# Designing an antibody Fv against an archaeal eL8/eL30/eS12/Gadd45 domain protein

The target is a ribosomal protein eL8/eL30/eS12/Gadd45 domain-containing protein from unclassified Candidatus Altiarchaeales.

Target sequence, whose residues carry no prefix: MKKLTKNLDIMLKTGEALMGSNSVMKRLLTGKAKLVLFTENCPDDIKERVVYYSRLAKTPCHEIKASSLELGSMCKTQYPVSVMAIINQGDSEITELFK

Starting Fv, with heavy (H:) and light (L:) chains each numbered sequentially: VH: QVQLQQSDAELVKPGASVKISCKASGYTSTKKKMHWVKQKPEQGLEWIGYILIKFGLPKYNEKFKGKATLTADKSSSTAYMQLNSLTSEDSAVYFCKMEDDPYWGQGTTLTVSS VL: DIVMTQSQKFMSTSLGNRVSVTCKASQNVDNYLAWFQQKPGQSPKTLIYSATKRYSGVPDRFTGSGSGTDFTLTINNVQSEDLAEYFCQQDDISYWTFGGGTKLEIK

In silico complex, binder last:
């Protein structure tokens, strides 16, 4: 948990991410994402679609051990985040946590 | 209560592949991460990875990428692990384990012998 | 990787005694720590999760303690069926690493 929070903070300050299932799925249609993360409490139908589009885009995709409230808090969004895409990891090592 | 039944012990030649199965019965949890663990005598345990059975989505320990391939059949609640290009280093007991449950599979012994 | 160290490979005790098995993580793992028991010739069974919580059916004499980097499994009133090897396991971000194990012998 602390490693993920640290790398998300660095990535958001020095890189680029998309948050929300609709934004993430639209980006996956172009195939330009480094990593897709979804939470344990992400609805199953959304998980299924995210996995499907990530597989088509050949983008790594992982469930994280966190709730959408926790991920939102880690990202300082003031709202729950159930799906996010890492577009550019910046100075973070976030992709190494999920390689 | 979940019960995990693994496939029988295997004796195989170097260079071959093997596919080990783990069937979950009594499974009612919405959590479907099935982990795989390698245990060699006197060398301890190594985590291979897990698969989200419902979505067929694996995560691997980097050490086992290319060695192991994790798949699942969600309709039968069965996880599979294929081990490729077998060597004597792959001889071990392999366990499956559901992440949030205390019970481990009974183990599958793999012996790689020329 | 997070390295889990169990510095005591062997421990010997008598029935009814209290023993403590220690485990040290190379990094802070908060409370994402499990303890499991493996009896000779058997598959493992997890006893403790979240560092301190017992699974249903685990006797009260098994107690987990610690957080962060230093963890202890305490077995009170050791019974003959407690002859086993005990392992710690971390589960931060759903990847697992294991301690080397501690074999408990009962005289």
């Amino acid at each position: 948990m602390k490693k993920l929070t640290k790398n998300l903070d660095i990535m958001l300050k020095t890189g680029e991410a998309l948050m929300g299932s609709n934004s993430v799925m639209k980006r996956l249609l172009t195939g330009k994402a480094k990593l897709v993360l979804f939470t344990e409490n992400c609805p199953d139908d959304i998980k299924e679609r995210v996995v499907y589009y990530s597989r088509l885009a050949k983008t790594p995709c992982h469930e994280i051990k966190a709730s959408s409230l926790e991920l939102g808090s880690m990202c300082k969004t003031q709202y729950p985040v159930s799906v996010m895409a890492i577009i550019n990891q910046g100075d973070s090592e976030i992709t190494e946590l999920f390689k | 209560q979940v019960q995990l039944q693994q496939s029988d012990a295997e004796l195989v030649k170097p260079g071959a592949s093997v596919k080990i199965s783990c069937k979950a019965s009594g499974y009612t949890s919405t959590k479907k991460k099935m982990h795989w663990v390698k245990q060699k005598p006197e060398q301890g345990l190594e985590w291979i990875g897990y698969i989200l059975i419902k979505f067929g989505l694996p995560k691997y320990n980097e050490k086992f990428k290319g060695k192991a391939t994790l798949t699942a059949d969600k309709s039968s609640s069965t996880a599979y692990m294929q081990l490729n290009s077998l060597t004597s280093e792959d001889s071990a007991v392999y366990f499956c384990k559901m992440e949030d449950d205390p019970y481990w599979g009974q183990g599958t012994t793999l012996t790689v012998s020329s | 990787d997070i390295v889990m160290t169990q510095s005591q490979k062997f421990m010997s005790t008598s029935l009814g005694n209290r023993v403590s098995v220690t485990c040290k993580a190379s990094q802070n793992v908060d409370n994402y720590l499990a303890w499991f028991q493996q009896k000779p010739g058997q598959s493992p069974k997890t006893l403790i999760y979240s560092a301190t919580k017992r699974y249903s059916g685990v006797p009260d004499r098994f107690t987990g303690s610690g957080s962060g980097t230093d963890f202890t499994l305490t077995i009170n009133n050791v019974q003959s069926e407690d002859l086993a090897e005990y392992f710690c396991q971390q589960d931060d971000i759903s990847y697992w690493t294991f301690g080397g194990g501690t074999k408990l012998e009962i005289k």

All complexes here are computer models, and the binding outcomes drawn from them are predictions rather than measurements.

1. The first candidate is H:K33→R + L:D30→E. In CDR-H1, H:K33 forms salt bridges with the target's E40 and E63, while L:D30 in CDR-L1 pairs with K2. Predicted affinity increases, and both mutations enter the baseline, the best design so far. H:R33 keeps the salt bridges and adds a hydrogen bond to the E63 backbone, despite lying near the positive K65. L:E30 trades its salt bridge for packing and a backbone hydrogen bond at K2. Longer side chains plausibly reach backbone partners more easily, though neither mutation can be credited alone.

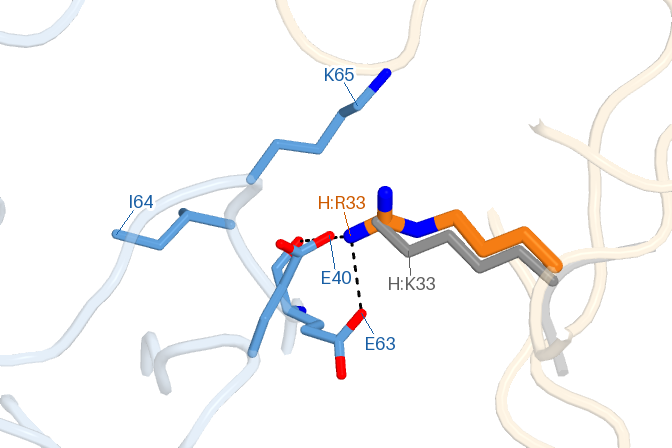
H:K33→R beside E40, E63 and K65, with the old side chain gray, the new one orange and target residues blue. Here and below, any dashes link polar atoms that lie close in one sampled model; some don't hold up in repeat predictions, and the text doesn't count them.

2. L:D92→E + L:I93→L alters neighbors in CDR-L3. L:D92 hydrogen-bonds to the backbone of M1, and L:I93 rests on L97. The candidate is far superior by the score and becomes the baseline. L:E92 forms a salt bridge with K3, L:L93 touches both L4 and L97, and L:E30 now bonds to the M1 backbone. Together, the mutations appear to fit the charged and nonpolar faces of the target's terminal helices more closely.

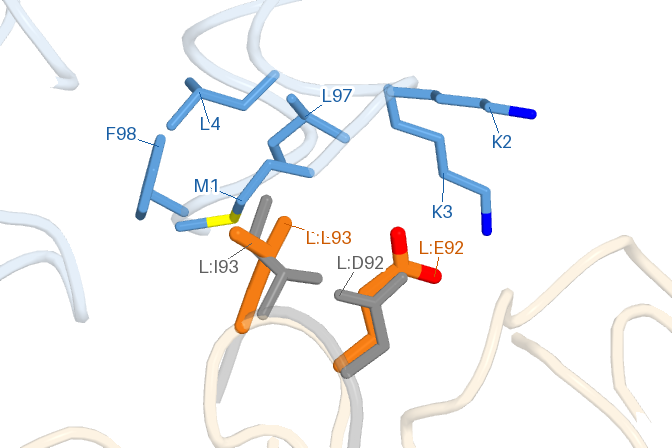
L:D92→E + L:I93→L with M1, K3, L4 and L97.

3. Next comes H:R33→K + L:N28→S. H:R33 engages E40 and E63, whereas L:N28 in CDR-L1 only grazes K2 and K3. Predicted affinity is essentially unchanged, so the baseline stays. Lysine retains the bond to the E63 backbone but loses the salt bridges. L:S28 makes a backbone hydrogen bond with K3, and H:K59 reaches the backbone of F98 and K99. Gains may offset losses, or either long, basic residue may serve at H:33.

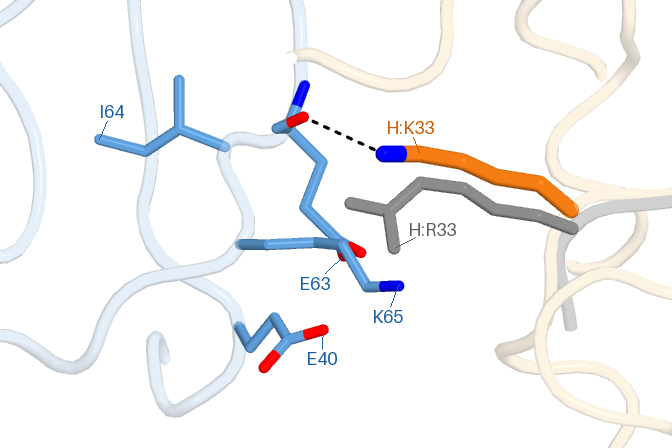
H:R33→K near E40, E63 and K65.

4. H:G56→I adds a side chain in CDR-H2, where the glycine backbone hydrogen-bonds to R55. The score rates the two designs about equal, and the baseline holds. Isoleucine keeps the same bond and gains no contact, as expected if the main chain does the work here.

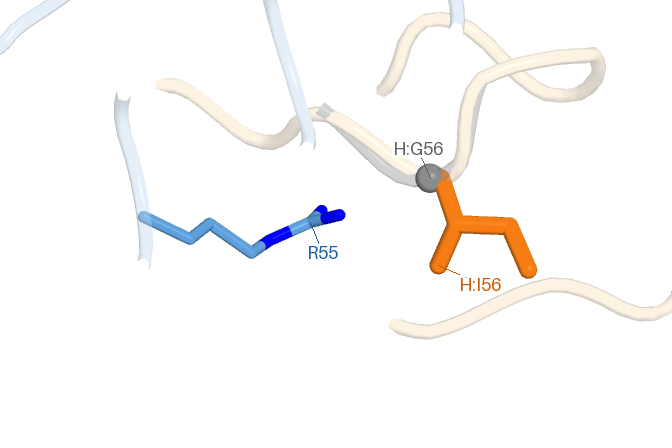
H:G56→I next to R55.

5. H:Y50→T + H:F55→Y changes two aromatics in CDR-H2. H:Y50 brushes E63, and H:F55 lies along a helix at D44, K47 and E48. The pair is predicted to weaken binding greatly and is discarded. H:Y55 hydrogen-bonds to D44, but H:T50 makes no lasting contact, and H:R33 loses its bridge to E40. The large H:Y50 ring may support neighboring binder residues, although the added hydroxyl at H:55 could also be responsible.

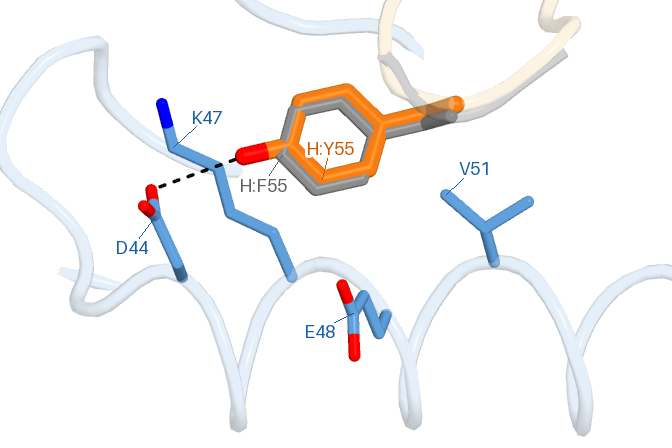
H:F55→Y against D44, K47 and E48.

6. In H:R33→L + L:S94→G, the arginine that pairs with E40 and E63 is replaced, along with a CDR-L3 serine at the edge of K65. Predicted affinity decreases sharply, and the baseline is kept. The model cannot place this variant reliably, so its contacts are unknown. Leucine offers the acidic patch neither charge nor side-chain hydrogen bonds, and glycine might also loosen its loop.

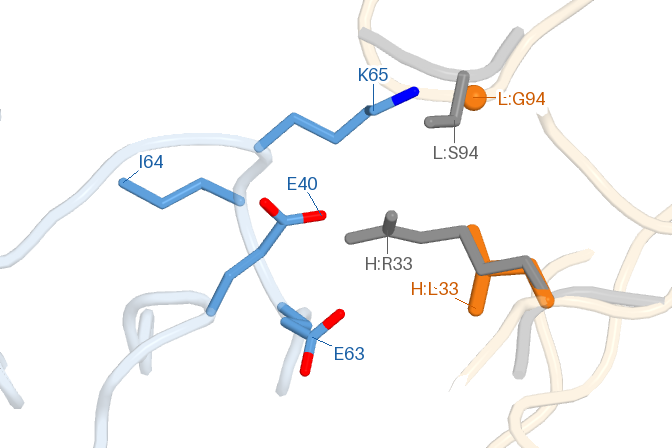
H:R33→L + L:S94→G laid onto the baseline pose, near E40, E63 and K65.

7. L:E30→I replaces the glutamate that packs against K2 and bonds to the backbone of M1 and K2. This candidate is far inferior by the score and is dropped. Isoleucine finds no stable partner on the target. The positively charged N-terminal segment seems to need a polar, preferably acidic, side chain opposite it.

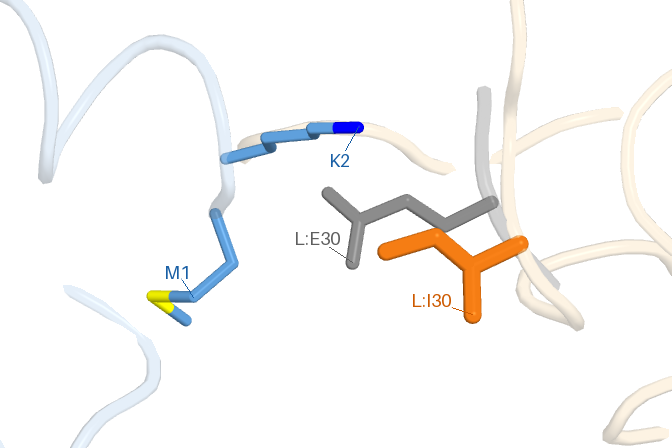
L:E30→I facing M1 and K2.

8. H:R33→W + H:L52→K changes two residues that meet E63, the arginine through polar bonds and the CDR-H2 leucine through packing. Predicted affinity falls steeply, leaving the baseline in place. No trustworthy binding geometry emerges. Tryptophan may be too bulky for this polar site, and a lysine at H:52 apparently cannot make up for the lost arginine, but the effects cannot be separated.

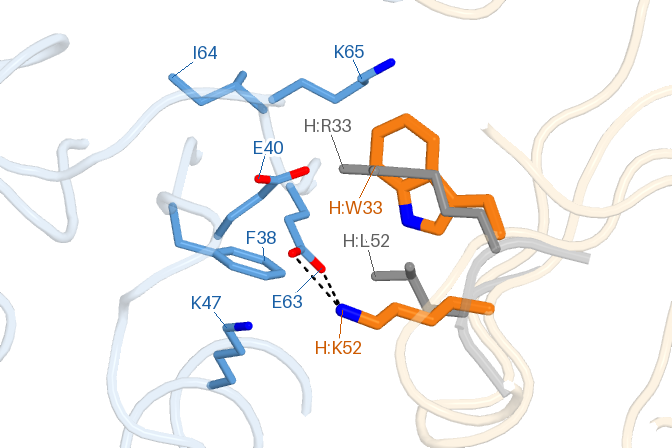
H:R33→W + H:L52→K with F38, E40, E63 and K65.

9. The candidate H:R33→H + H:L57→I varies the partner of E40 and E63 together with a CDR-H2 leucine nestled against F38, V51 and C61. It is predicted to weaken binding substantially and is set aside. Histidine makes only glancing contact with E63, and isoleucine keeps F38 and C61 but loses V51. Histidine is shorter than arginine and mostly neutral, which probably matters, though the altered branching at H:57 may contribute.

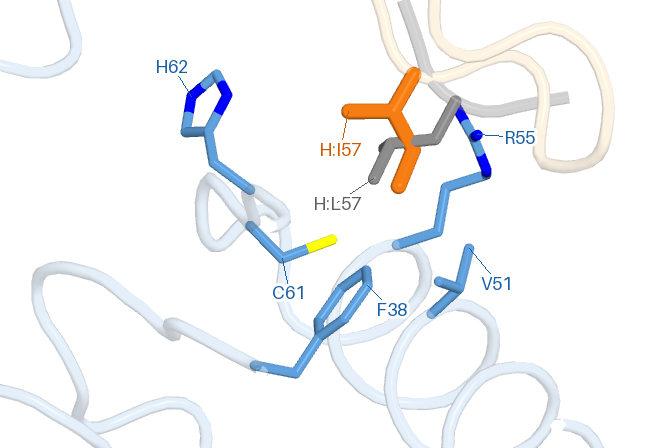
H:L57→I among F38, V51 and C61.

10. H:R33→L now appears alone, replacing the side chain that bonds to E40 and E63. By the score it is far inferior, and arginine stays. Again the model finds no dependable pose. This mutation is therefore sufficient for a loss like that of candidate 6. Since lysine is tolerated in candidate 3, the likely requirement is a long, positive hydrogen-bond donor.

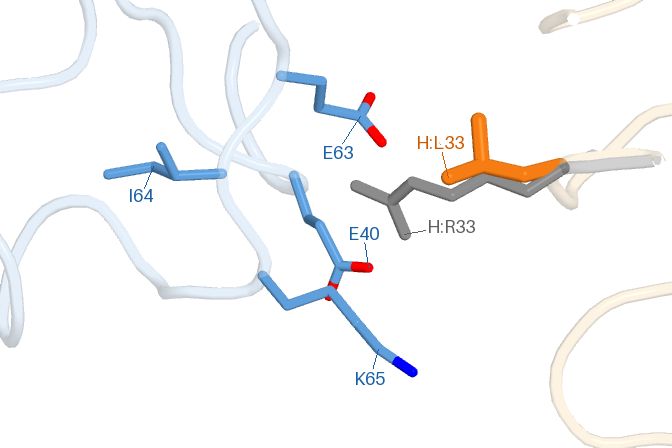
H:R33→L laid onto the baseline pose, beside E40, E63 and K65.

11. H:D100→A + L:L93→I involves both CDR3 loops. H:D100 forms a salt bridge with K65, and L:L93 contacts L4 and L97. A large decrease in predicted affinity follows, so neither mutation is kept. Alanine loses touch with the target, and isoleucine exchanges L4 for F98. L:D91 picks up K65, but H:R33 loses its bond to the E63 backbone. A disturbed polar network is a plausible cause. Losing L4 is a weaker explanation, since that contact also vanishes in candidates 3 and 4 without a net cost.

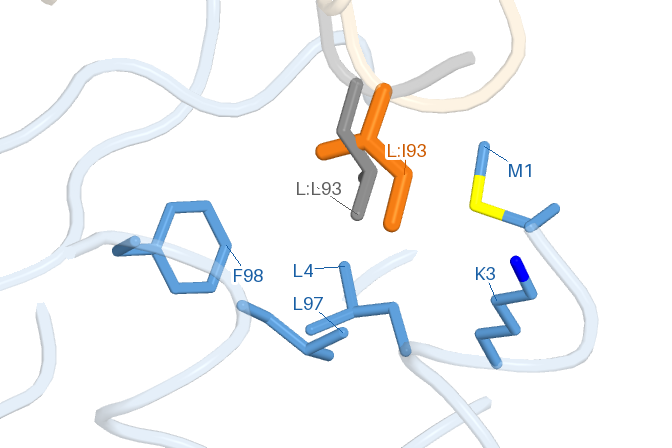
L:L93→I near L4, L97 and F98.

12. H:K59→W substitutes a CDR-H2 lysine that leans on the strand residue H62. The mutation is predicted to strengthen binding and joins the baseline. Tryptophan keeps H62, packs against F98 and hydrogen-bonds to the F98 backbone. Its indole seems well suited to spanning the strand and the C-terminal helix, offering both a broad aromatic face and an NH donor.

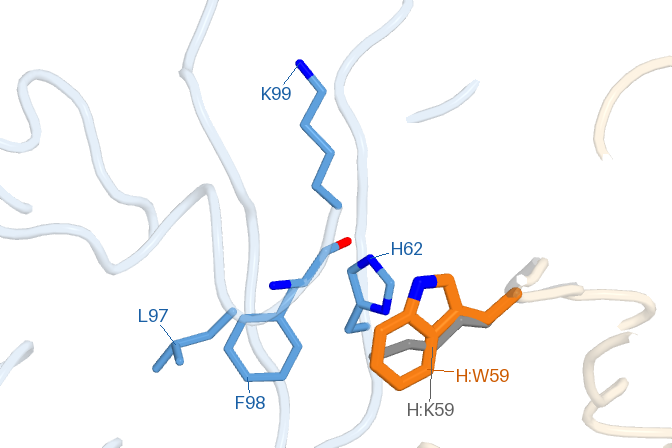
H:K59→W with H62, L97 and F98.

13. H:W59→M replaces that indole, which contacts H62 and F98. Predicted affinity decreases greatly, and tryptophan is retained. Methionine still touches both residues, but the backbone hydrogen bond is gone. Nonpolar contact alone appears insufficient, and the donor, the rigid ring or both probably explain the difference.

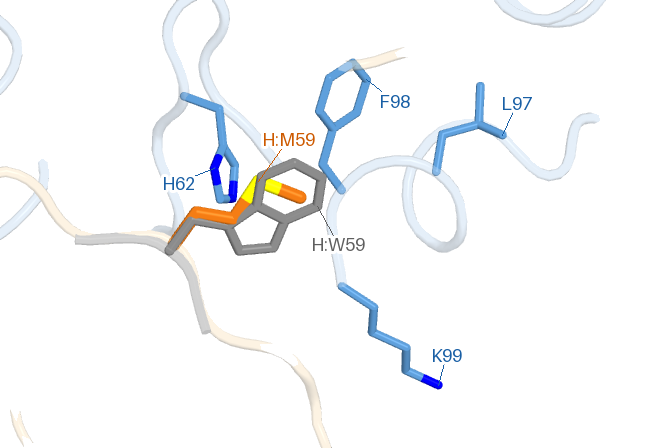
H:W59→M beside H62 and F98.

14. With H:F55→L, the ring lying on D44, K47 and E48 becomes an aliphatic side chain. The score shows no real difference, and the baseline keeps phenylalanine. Leucine gives up D44, holds K47 and E48, and reaches F38 and V51. The site seems to accept sizeable nonpolar groups whether or not they are aromatic.

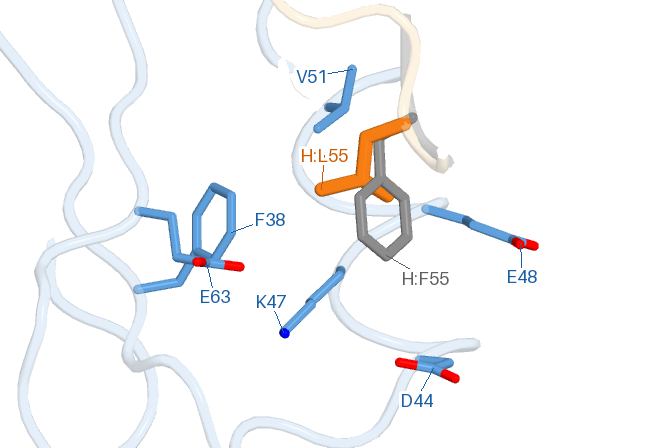
H:F55→L among F38, K47, E48 and V51.

15. H:L57→Y + L:N28→T changes the leucine against F38, V51 and C61 and an asparagine that skims K3. The result is far inferior by the score and is not carried forward. Tyrosine loses F38, meets R55 and bonds to the C61 backbone, while L:T28 makes a backbone hydrogen bond with K3. H:W59 loses its bond to F98. The larger ring may displace CDR-H2, although threonine's share is unknown.

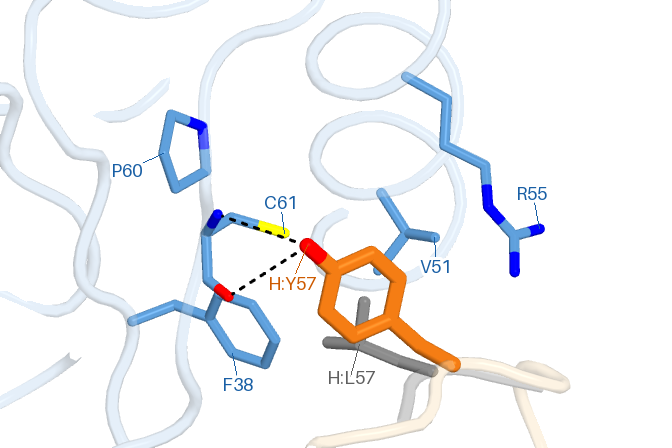
H:L57→Y near F38, V51, R55 and C61.

16. H:L57→M + L:E30→V combines a mutation at the same nonpolar patch with one at the glutamate holding M1 and K2. The combination is predicted to weaken binding considerably, and the baseline stands. Methionine swaps V51 for H62, and valine scarcely reaches K2. The salt bridges from L:E92 to K3 and from framework residue H:K74 to E48 also disappear. By analogy with candidate 7, valine could explain the loss, leaving methionine's effect uncertain.

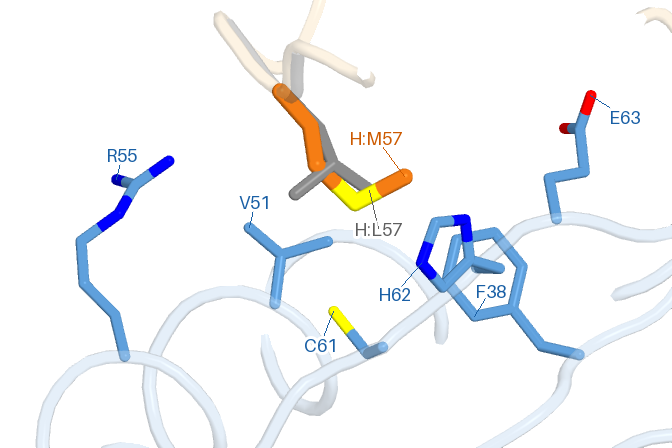
H:L57→M with F38, V51, C61 and H62.

17. H:F55→G removes the side chain that covers D44, K47 and E48. Predicted affinity drops markedly, so the mutation is rejected. Glycine makes only marginal contact with V51, and neighboring H:G56 loses its backbone bond to R55. Given that leucine is tolerated, nonpolar bulk here probably both covers the helix and steadies the loop.

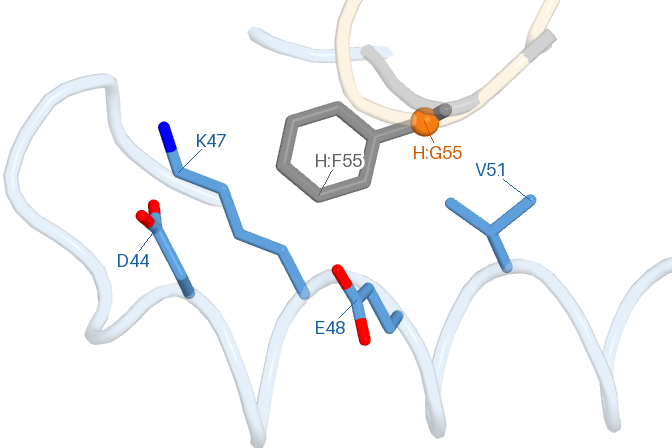
H:F55→G opposite D44, K47, E48 and V51.

The best design is candidate 12, which carries H:K33→R + H:K59→W + L:D30→E + L:D92→E + L:I93→L. It is far superior to the starting Fv by the score, and its interface is modeled with confidence.

Final sequence: VH: QVQLQQSDAELVKPGASVKISCKASGYTSTKKRMHWVKQKPEQGLEWIGYILIKFGLPWYNEKFKGKATLTADKSSSTAYMQLNSLTSEDSAVYFCKMEDDPYWGQGTTLTVSS VL: DIVMTQSQKFMSTSLGNRVSVTCKASQNVENYLAWFQQKPGQSPKTLIYSATKRYSGVPDRFTGSGSGTDFTLTINNVQSEDLAEYFCQQDELSYWTFGGGTKLEIK

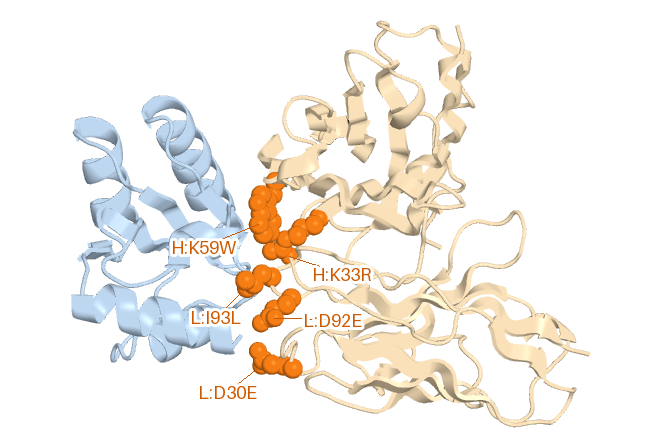
The final complex, with the target pale blue, the binder pale orange and the side chains that differ from the start as orange spheres.

Against this target, the predictions favor matching each charged patch with a complementary side chain. E40 and E63 call for a long, basic residue at H:33, with arginine retained and lysine apparently acceptable. The N-terminal M1, K2 and K3 suit glutamates at L:30 and L:92. In the final model, K65 pairs with the acidic H:E99 and H:D100, and D44 with the basic H:K31 and H:K54, though none of these binder residues is tested alone.

The packing sites favor particular shapes: tryptophan at H:59 for H62 and F98, and phenylalanine or leucine at H:55 along the helix bearing K47 and E48. Leucine is the best-supported choice at H:57, against F38, V51 and C61, and at L:93, against L4 and L97, but that evidence comes only from paired mutations. H:56 works through its backbone and tolerates isoleucine.

The predictions argue most directly against aliphatic residues at H:33 and L:30, methionine at H:59 and glycine at H:55. They also suggest caution about shrinking H:Y50 or neutralizing H:D100, and about accepting a new hydrogen bond at the expense of established contacts.